# Reading a Helical Binder Against a GAF Domain, One Change at a Time

The target is a GAF domain-containing protein from Alphaproteobacteria, and the binder is a helical miniprotein of 63 residues. GAF domains are a widespread family, best known for sensing small molecules and signals.

Target sequence: MRHVRAALAVFQGRAEDLSPVFEAACRDIVEDLGVSSGSVWFFDRDGTGIECAALYDARDARLLRGTFLRSADSPQYFLALQQEGRVVADDALTHPATSCLRPYLAQRDVRSLLDHVVFTQGKPFAVMCCEQGGRVREWSEDDALYLRQMSILLGVAFDLHRETRPHRQ

Starting binder sequence: SLEAILEAPDDGSPAAKRRKFAKARAYLRRPFLLTVASGLDVDIEDDHDRMEAKIAAVRRRLQ

Every structure and outcome here is computed, and nothing has been measured at the bench.

The modelled site is built mostly from two stretches of target helix. One, near the start of the chain, offers R5, L8 and A9, with M1, F11 and Q12 in loops beside it. The other, near the end, runs from L145 to T164. It mixes nonpolar residues (I152, L153, V156, A157, L160) with charged ones (R148, D159, E163).

The binder meets this surface with its second and third helices. In helix 2, F32 and L33 cover the nonpolar ground, R25 and R29 pair with E163 and D159, and R30 bonds to the target's backbone near L8. In helix 3, I44 and M51 add nonpolar contacts, while E45 pairs with R148. Each step below is compared with the working design, meaning the best one so far.

## 1. K to A at position 54

Position 54 lies in helix 3 of the binder. With K replaced by A, the design scores above the starting one and becomes the working design. Neither side chain has a steady contact with the target, so the contacts at this position don't explain the gain. Small shifts appear elsewhere: the backbone of V36 now hydrogen-bonds to the target's R5, and F32 trades I152 for L153.

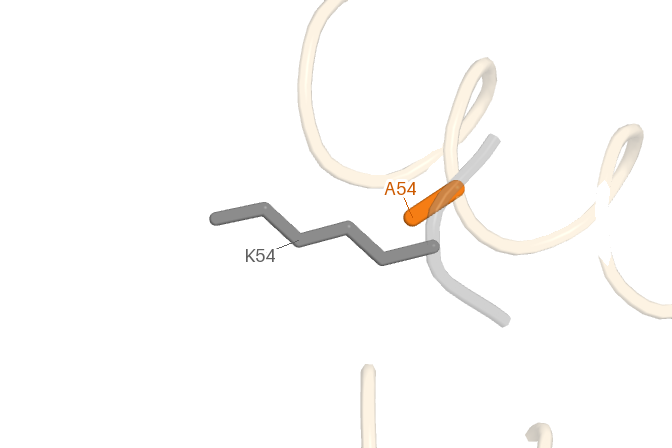
K to A at position 54, with the old side chain in gray and the new one in orange; no target residue, which would be blue, is close enough to be drawn. Only one of the repeated predictions is pictured each time, with dashes for its possible hydrogen bonds; a bond that most other predictions lack is treated as absent in the text.

## 2. L to R at position 33

This change in helix 2 scores far below the working design, which stays as it was. L33 sits against L8, V156, A157 and L160 of the target, an almost wholly nonpolar setting. With R there, the model no longer places the binder reliably, so there are no new contacts to interpret. The likely problem is a charged side chain where the target offers mainly greasy ones.

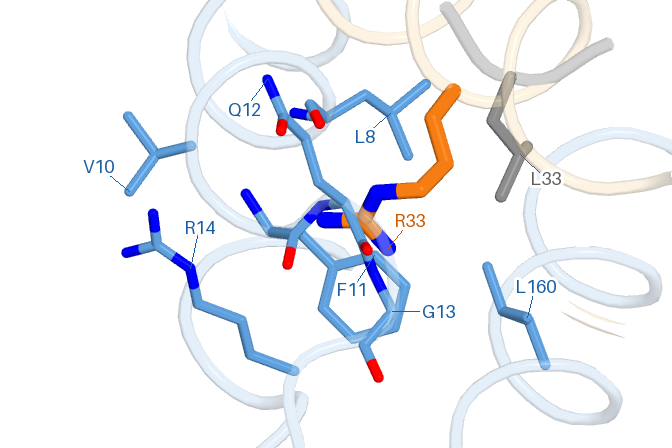
L to R at position 33, laid onto the earlier pose, near target residues L8, F11 and L160.

## 3. F to H at position 32 and A to G at position 37

Both changes fall in helix 2, and together they score far below the working design, so neither is kept. F32 rests on the target's L153 and V156, while A37 touches L8 and A9. The altered binder has no dependable predicted placement. Losing a large nonpolar ring at 32 may well matter, but the pair can't show how much each change contributes.

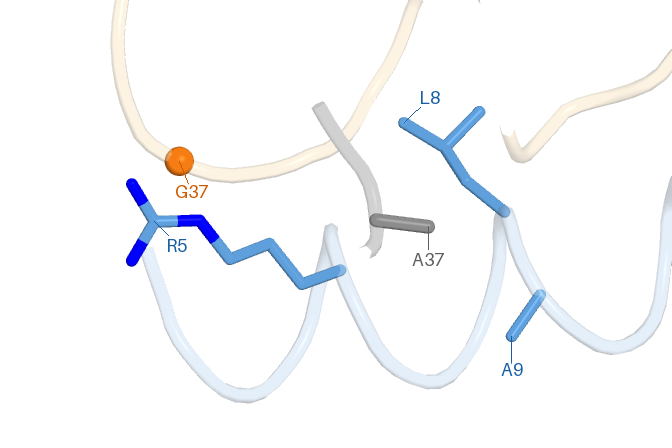
A to G at position 37, laid onto the earlier pose, near target residues R5, L8 and A9.

## 4. I to H at position 44

Changing this helix 3 residue alone puts the design far below the working one, and I stays. I44 fits against Q149 and L153 of the target. Once H takes its place, the predicted pose is too uncertain to read. A more polar side chain probably suits the nonpolar side of this spot poorly.

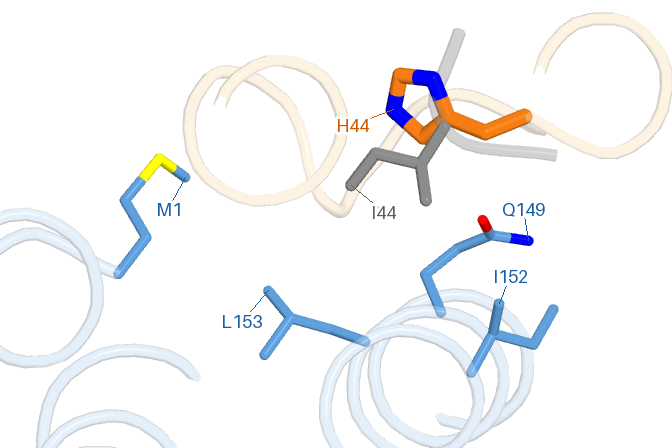
I to H at position 44, near target residues M1, Q149, I152 and L153.

## 5. E to R at position 45 and H to N at position 48

This helix 3 pair scores below the working design and is dropped. E45 forms a salt bridge with the target's R148; R45 instead brings a like charge close to it. N48 keeps the contact that H48 had with I152, and I44 gains one with the same residue. The charge clash is the likelier cause, though the two changes were not tested apart.

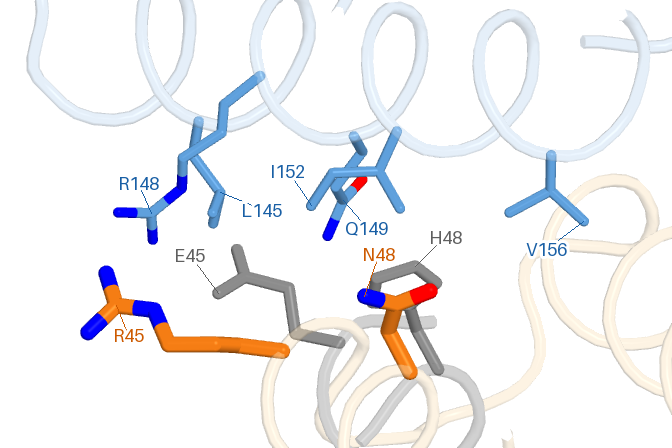
E to R at position 45 and H to N at position 48, near target residues R148, Q149 and I152.

## 6. R to Y at position 29 and H to Y at position 48

With one Y in helix 2 and another in helix 3, the design scores above the previous best, and both changes carry forward. R29 had salt bridges with D159 and E163 of the target. Y29 gives those up but still touches V156 and D159, hydrogen-bonds to D159 and adds L160. Y48 keeps I152 and reaches V156 as well. Meanwhile R25 picks up a salt bridge with D159. Broader nonpolar contact may outweigh the lost charge pairs, but the credit can't be divided between the two.

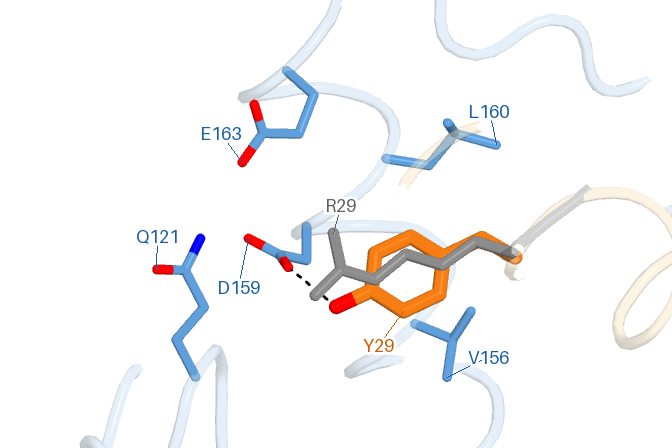
R to Y at position 29, near target residues V156, D159, L160 and E163.

## 7. A to I at position 26

Here the design falls far below the working one, and A26 remains. In helix 2, A26 only grazes the target's L160. The larger I leaves the model without a trustworthy pose, so no contacts can be compared. Extra bulk may be hard to fit here, at least with the rest of the binder as it stands.

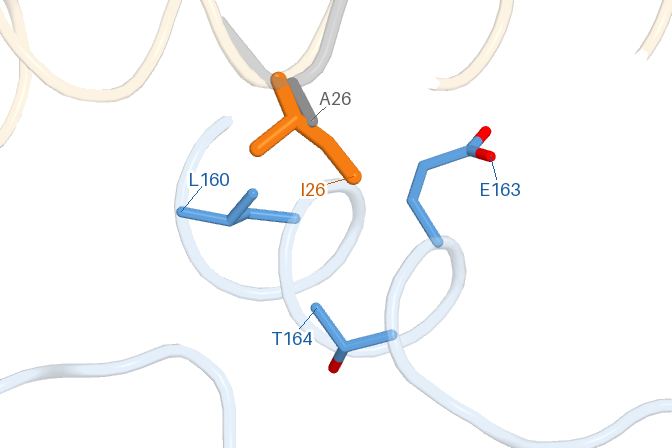
A to I at position 26, laid onto the earlier pose, near target residues L160, E163 and T164.

## 8. I to Y at position 44 and Y to A at position 48

These helix 3 changes together score far below the working design, which is left alone. I44 has been covering Q149 and L153 of the target, and Y48 has been covering I152 and V156. The new version has no pose firm enough to analyze. One position gains bulk while the other loses it, so a poorer fit is plausible, with no way to say which change does more harm.

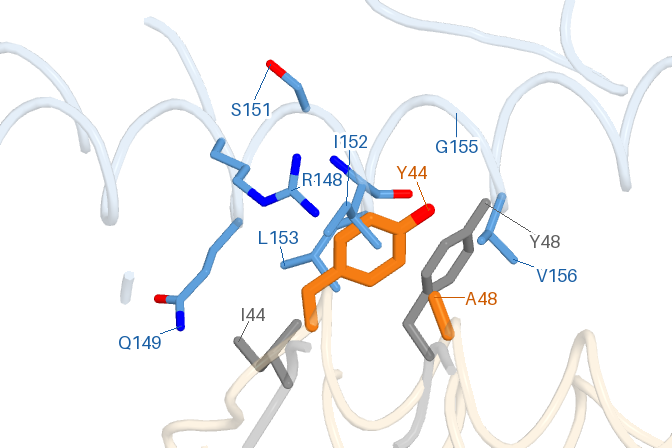
I to Y at position 44 and Y to A at position 48, laid onto the earlier pose, near target residues Q149, I152, L153 and V156.

## 9. A to I at position 22 and I to V at position 44

The result is far below the working design, and both changes are discarded. I22, in helix 2, now rests against the target's E163, which A22 barely reached. V44, in helix 3, keeps Q149 but loses L153. Beyond the changed positions, R25 loses its salt bridge with D159. The shorter V probably covers less of the nonpolar surface, yet these modest shifts don't fully account for so large a drop.

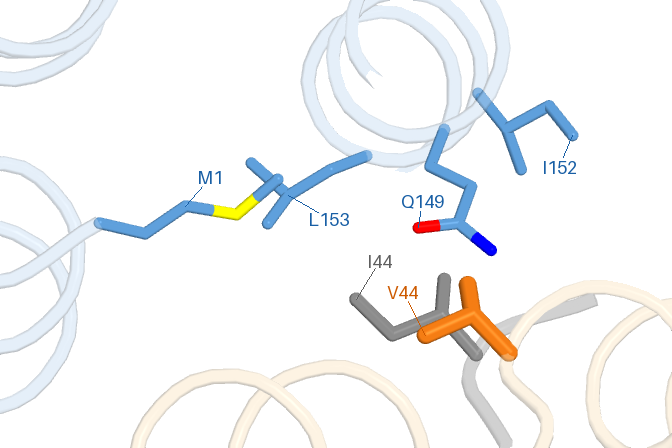
I to V at position 44, near target residues M1, Q149, I152 and L153.

## 10. A to R at position 22

On its own, this helix 2 change scores above the working design and is carried forward. Where A22 hardly met the target, R22 lies along E163 and forms a salt bridge with it. The binder's D41 also gains a salt bridge with R5 of the target. Opposite charges meeting at E163 offer a simple explanation for the improvement.

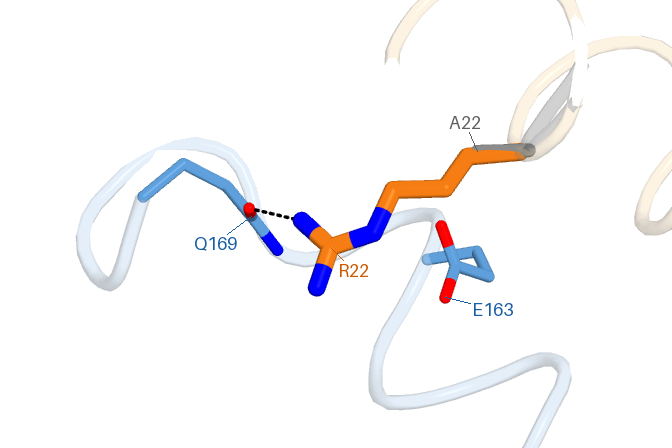
A to R at position 22, near target residues E163 and Q169.

## 11. A to I at position 26 and P to T at position 31

Together, these two helix 2 changes score above the working design and replace it. I26 now makes real contact with L160, E163 and T164 of the target, where A26 made almost none. Position 31 has no steady target contact before or after. L33 gains A157 and L160, while Y29 loses its hydrogen bond to D159. The added nonpolar contact at 26 is the visible difference, but the pair alone can't show that it drives the gain.

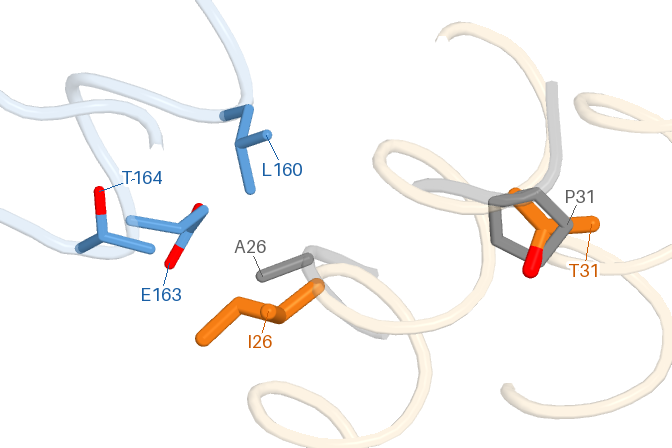
A to I at position 26 and P to T at position 31, near target residues L160, E163 and T164.

## 12. I to A at position 26

Returning this position to A while keeping T31 scores about level with the working design, which is retained. A26 still touches E163 but loses L160 and T164, and R22 loses a hydrogen bond to the backbone of E163. So the larger side chain adds contacts without a clear predicted benefit. That points to T31 as the more important half of the previous step, for reasons the contacts don't reveal.

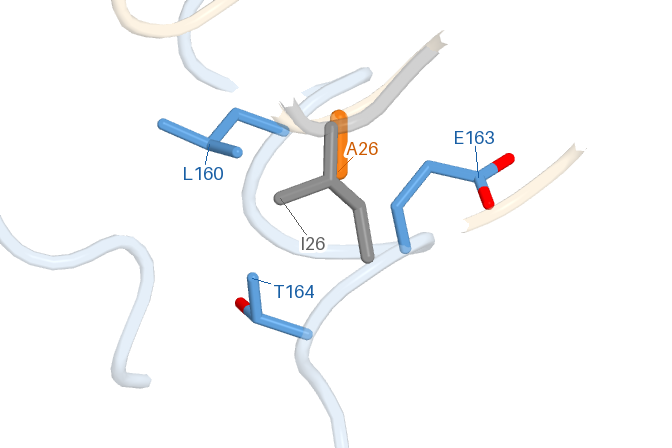
I to A at position 26, near target residues L160, E163 and T164.

## 13. A to D at position 37 and Y to L at position 48

This pair, split between helices 2 and 3, scores below the working design and goes no further. A37 sits on L8 and A9 of the target; D37 has only slight contact with R5 and A9. L48 holds on to I152 but gives up V156. A charged side chain is probably a poor match for L8, even with R5 nearby, though the change at 48 may share the blame.

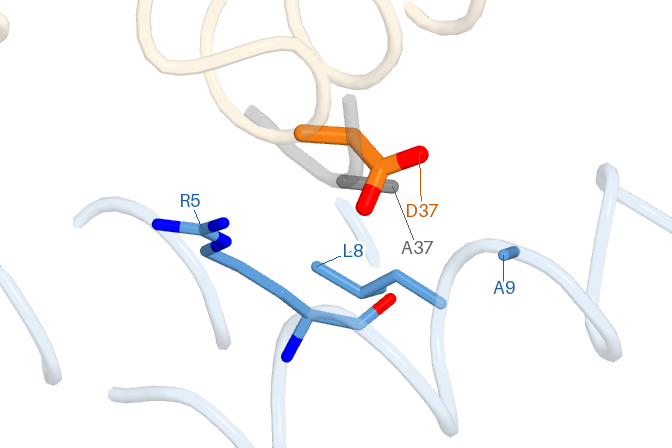
A to D at position 37, near target residues R5, L8 and A9.

## 14. Y to V at position 29 and M to V at position 51

Two smaller side chains, one in each helix, leave the design below the working one, so Y and M stay. Y29 spans V156, D159 and L160 of the target, whereas V29 keeps only L160. M51 touches V156, and V51 has no steady contact. R25 gains a salt bridge with D159, but that evidently doesn't compensate. Lost size is the likely common thread.

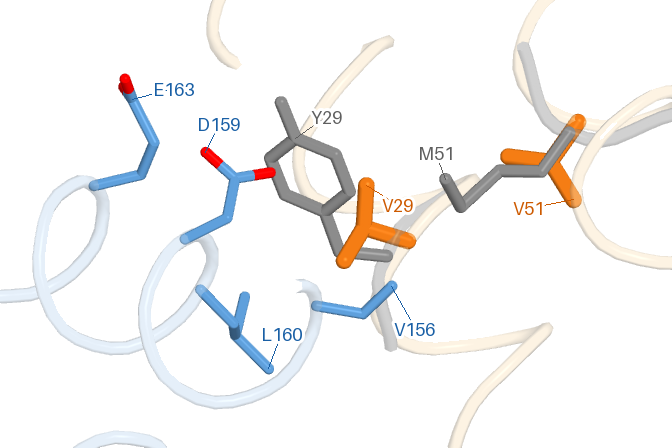
Y to V at position 29 and M to V at position 51, near target residues V156, D159, L160 and E163.

## 15. R to F at position 30

Swapping charge for an aromatic ring in helix 2 makes almost no difference to the score, and the working design keeps R. Both side chains lie against the target's L160. R can do this with the carbon-rich part of its chain and F with its ring, which may be why the two come out even.

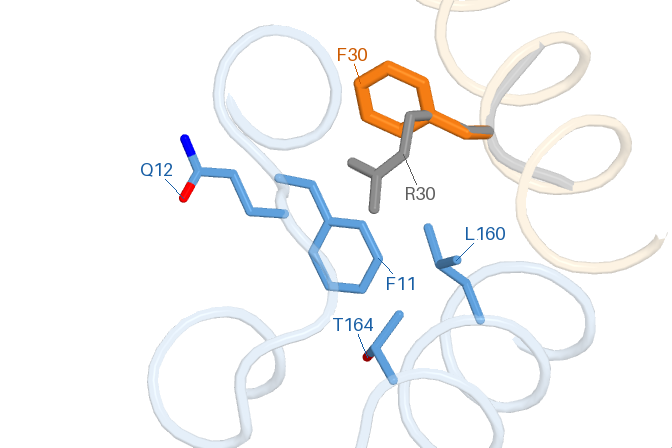
R to F at position 30, near target residues F11, Q12, L160 and T164.

## 16. V to L at position 36

The score is again about equal, and V36 stays in helix 2. Either residue hydrogen-bonds through its backbone to R5 of the target and touches L153. L36 adds L8, but elsewhere F32 loses I152 and I44 loses L153. The gain and losses may roughly cancel.

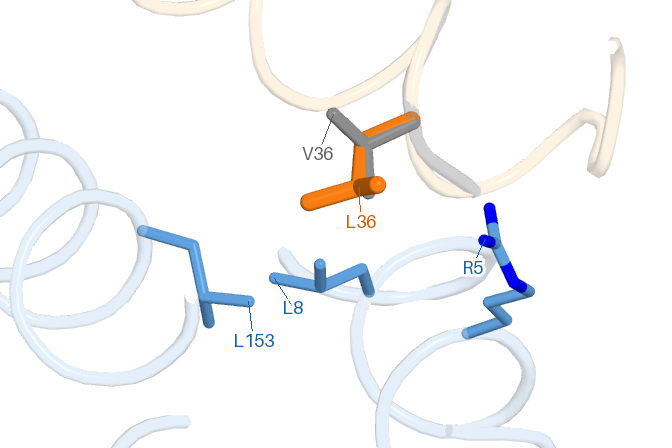
V to L at position 36, near target residues R5, L8 and L153.

## 17. Y to L at position 29 and V to L at position 36

With both helix 2 changes in place, the design performs on a par with the working one, which is not replaced. L29 touches V156, D159 and L160 of the target, just as Y29 does. L36 again adds L8 and keeps the backbone bond to R5. At position 29, nonpolar reach seems to matter more than the aromatic ring itself.

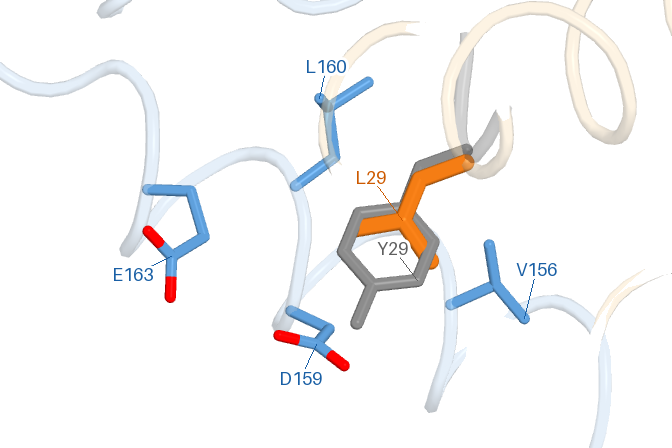
Y to L at position 29, near target residues V156, D159, L160 and E163.

## The final design

The best design overall is the one from step 11, which is predicted to be far better than the start. It carries A54, Y29, Y48, R22, I26 and T31.

Final binder sequence: SLEAILEAPDDGSPAAKRRKFRKARIYLYRTFLLTVASGLDVDIEDDYDRMEAAIAAVRRRLQ

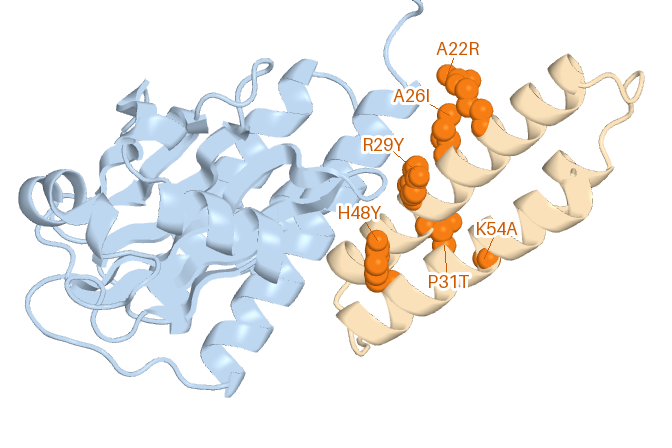
The whole final complex, with the target in pale blue, the binder in pale orange and the side chains that differ from the start as orange spheres.

## What this target wants from a binder

The predictions favor a nonpolar core with charges at its edges. At the center, position 33 wants L facing L8, V156, A157 and L160 of the target; R there is strongly disfavored. Position 44 favors I. H alone is far worse, and Y and V also fare badly, though each was tested with another change. F at 32 looks valuable beside I152, L153 and V156, but its only replacement, H, was paired with a change at 37.

Position 29 favors a nonpolar side chain long enough to span V156 to L160. Y and L both manage this, while the shorter V does worse in a pair. Y at 48 belongs to a favorable pair, and its replacements all appear in unfavorable ones, so the case for it is suggestive. The same caution applies to M at 51 and to small, uncharged A at 37.

Charge helps where it meets its opposite. R at 22 suits E163, the clearest such case, and R25 serves the same acidic patch, though it was never varied. E at 45 suits R148, and R there is best avoided, with the caveat that it was tested alongside a second change.

Some positions are forgiving: R or F at 30, V or L at 36, and A or I at 26 once R22 and T31 are present. Others, such as A at 54 and probably T at 31, help in the predictions without touching the target, a reminder that contacts alone don't tell the whole story.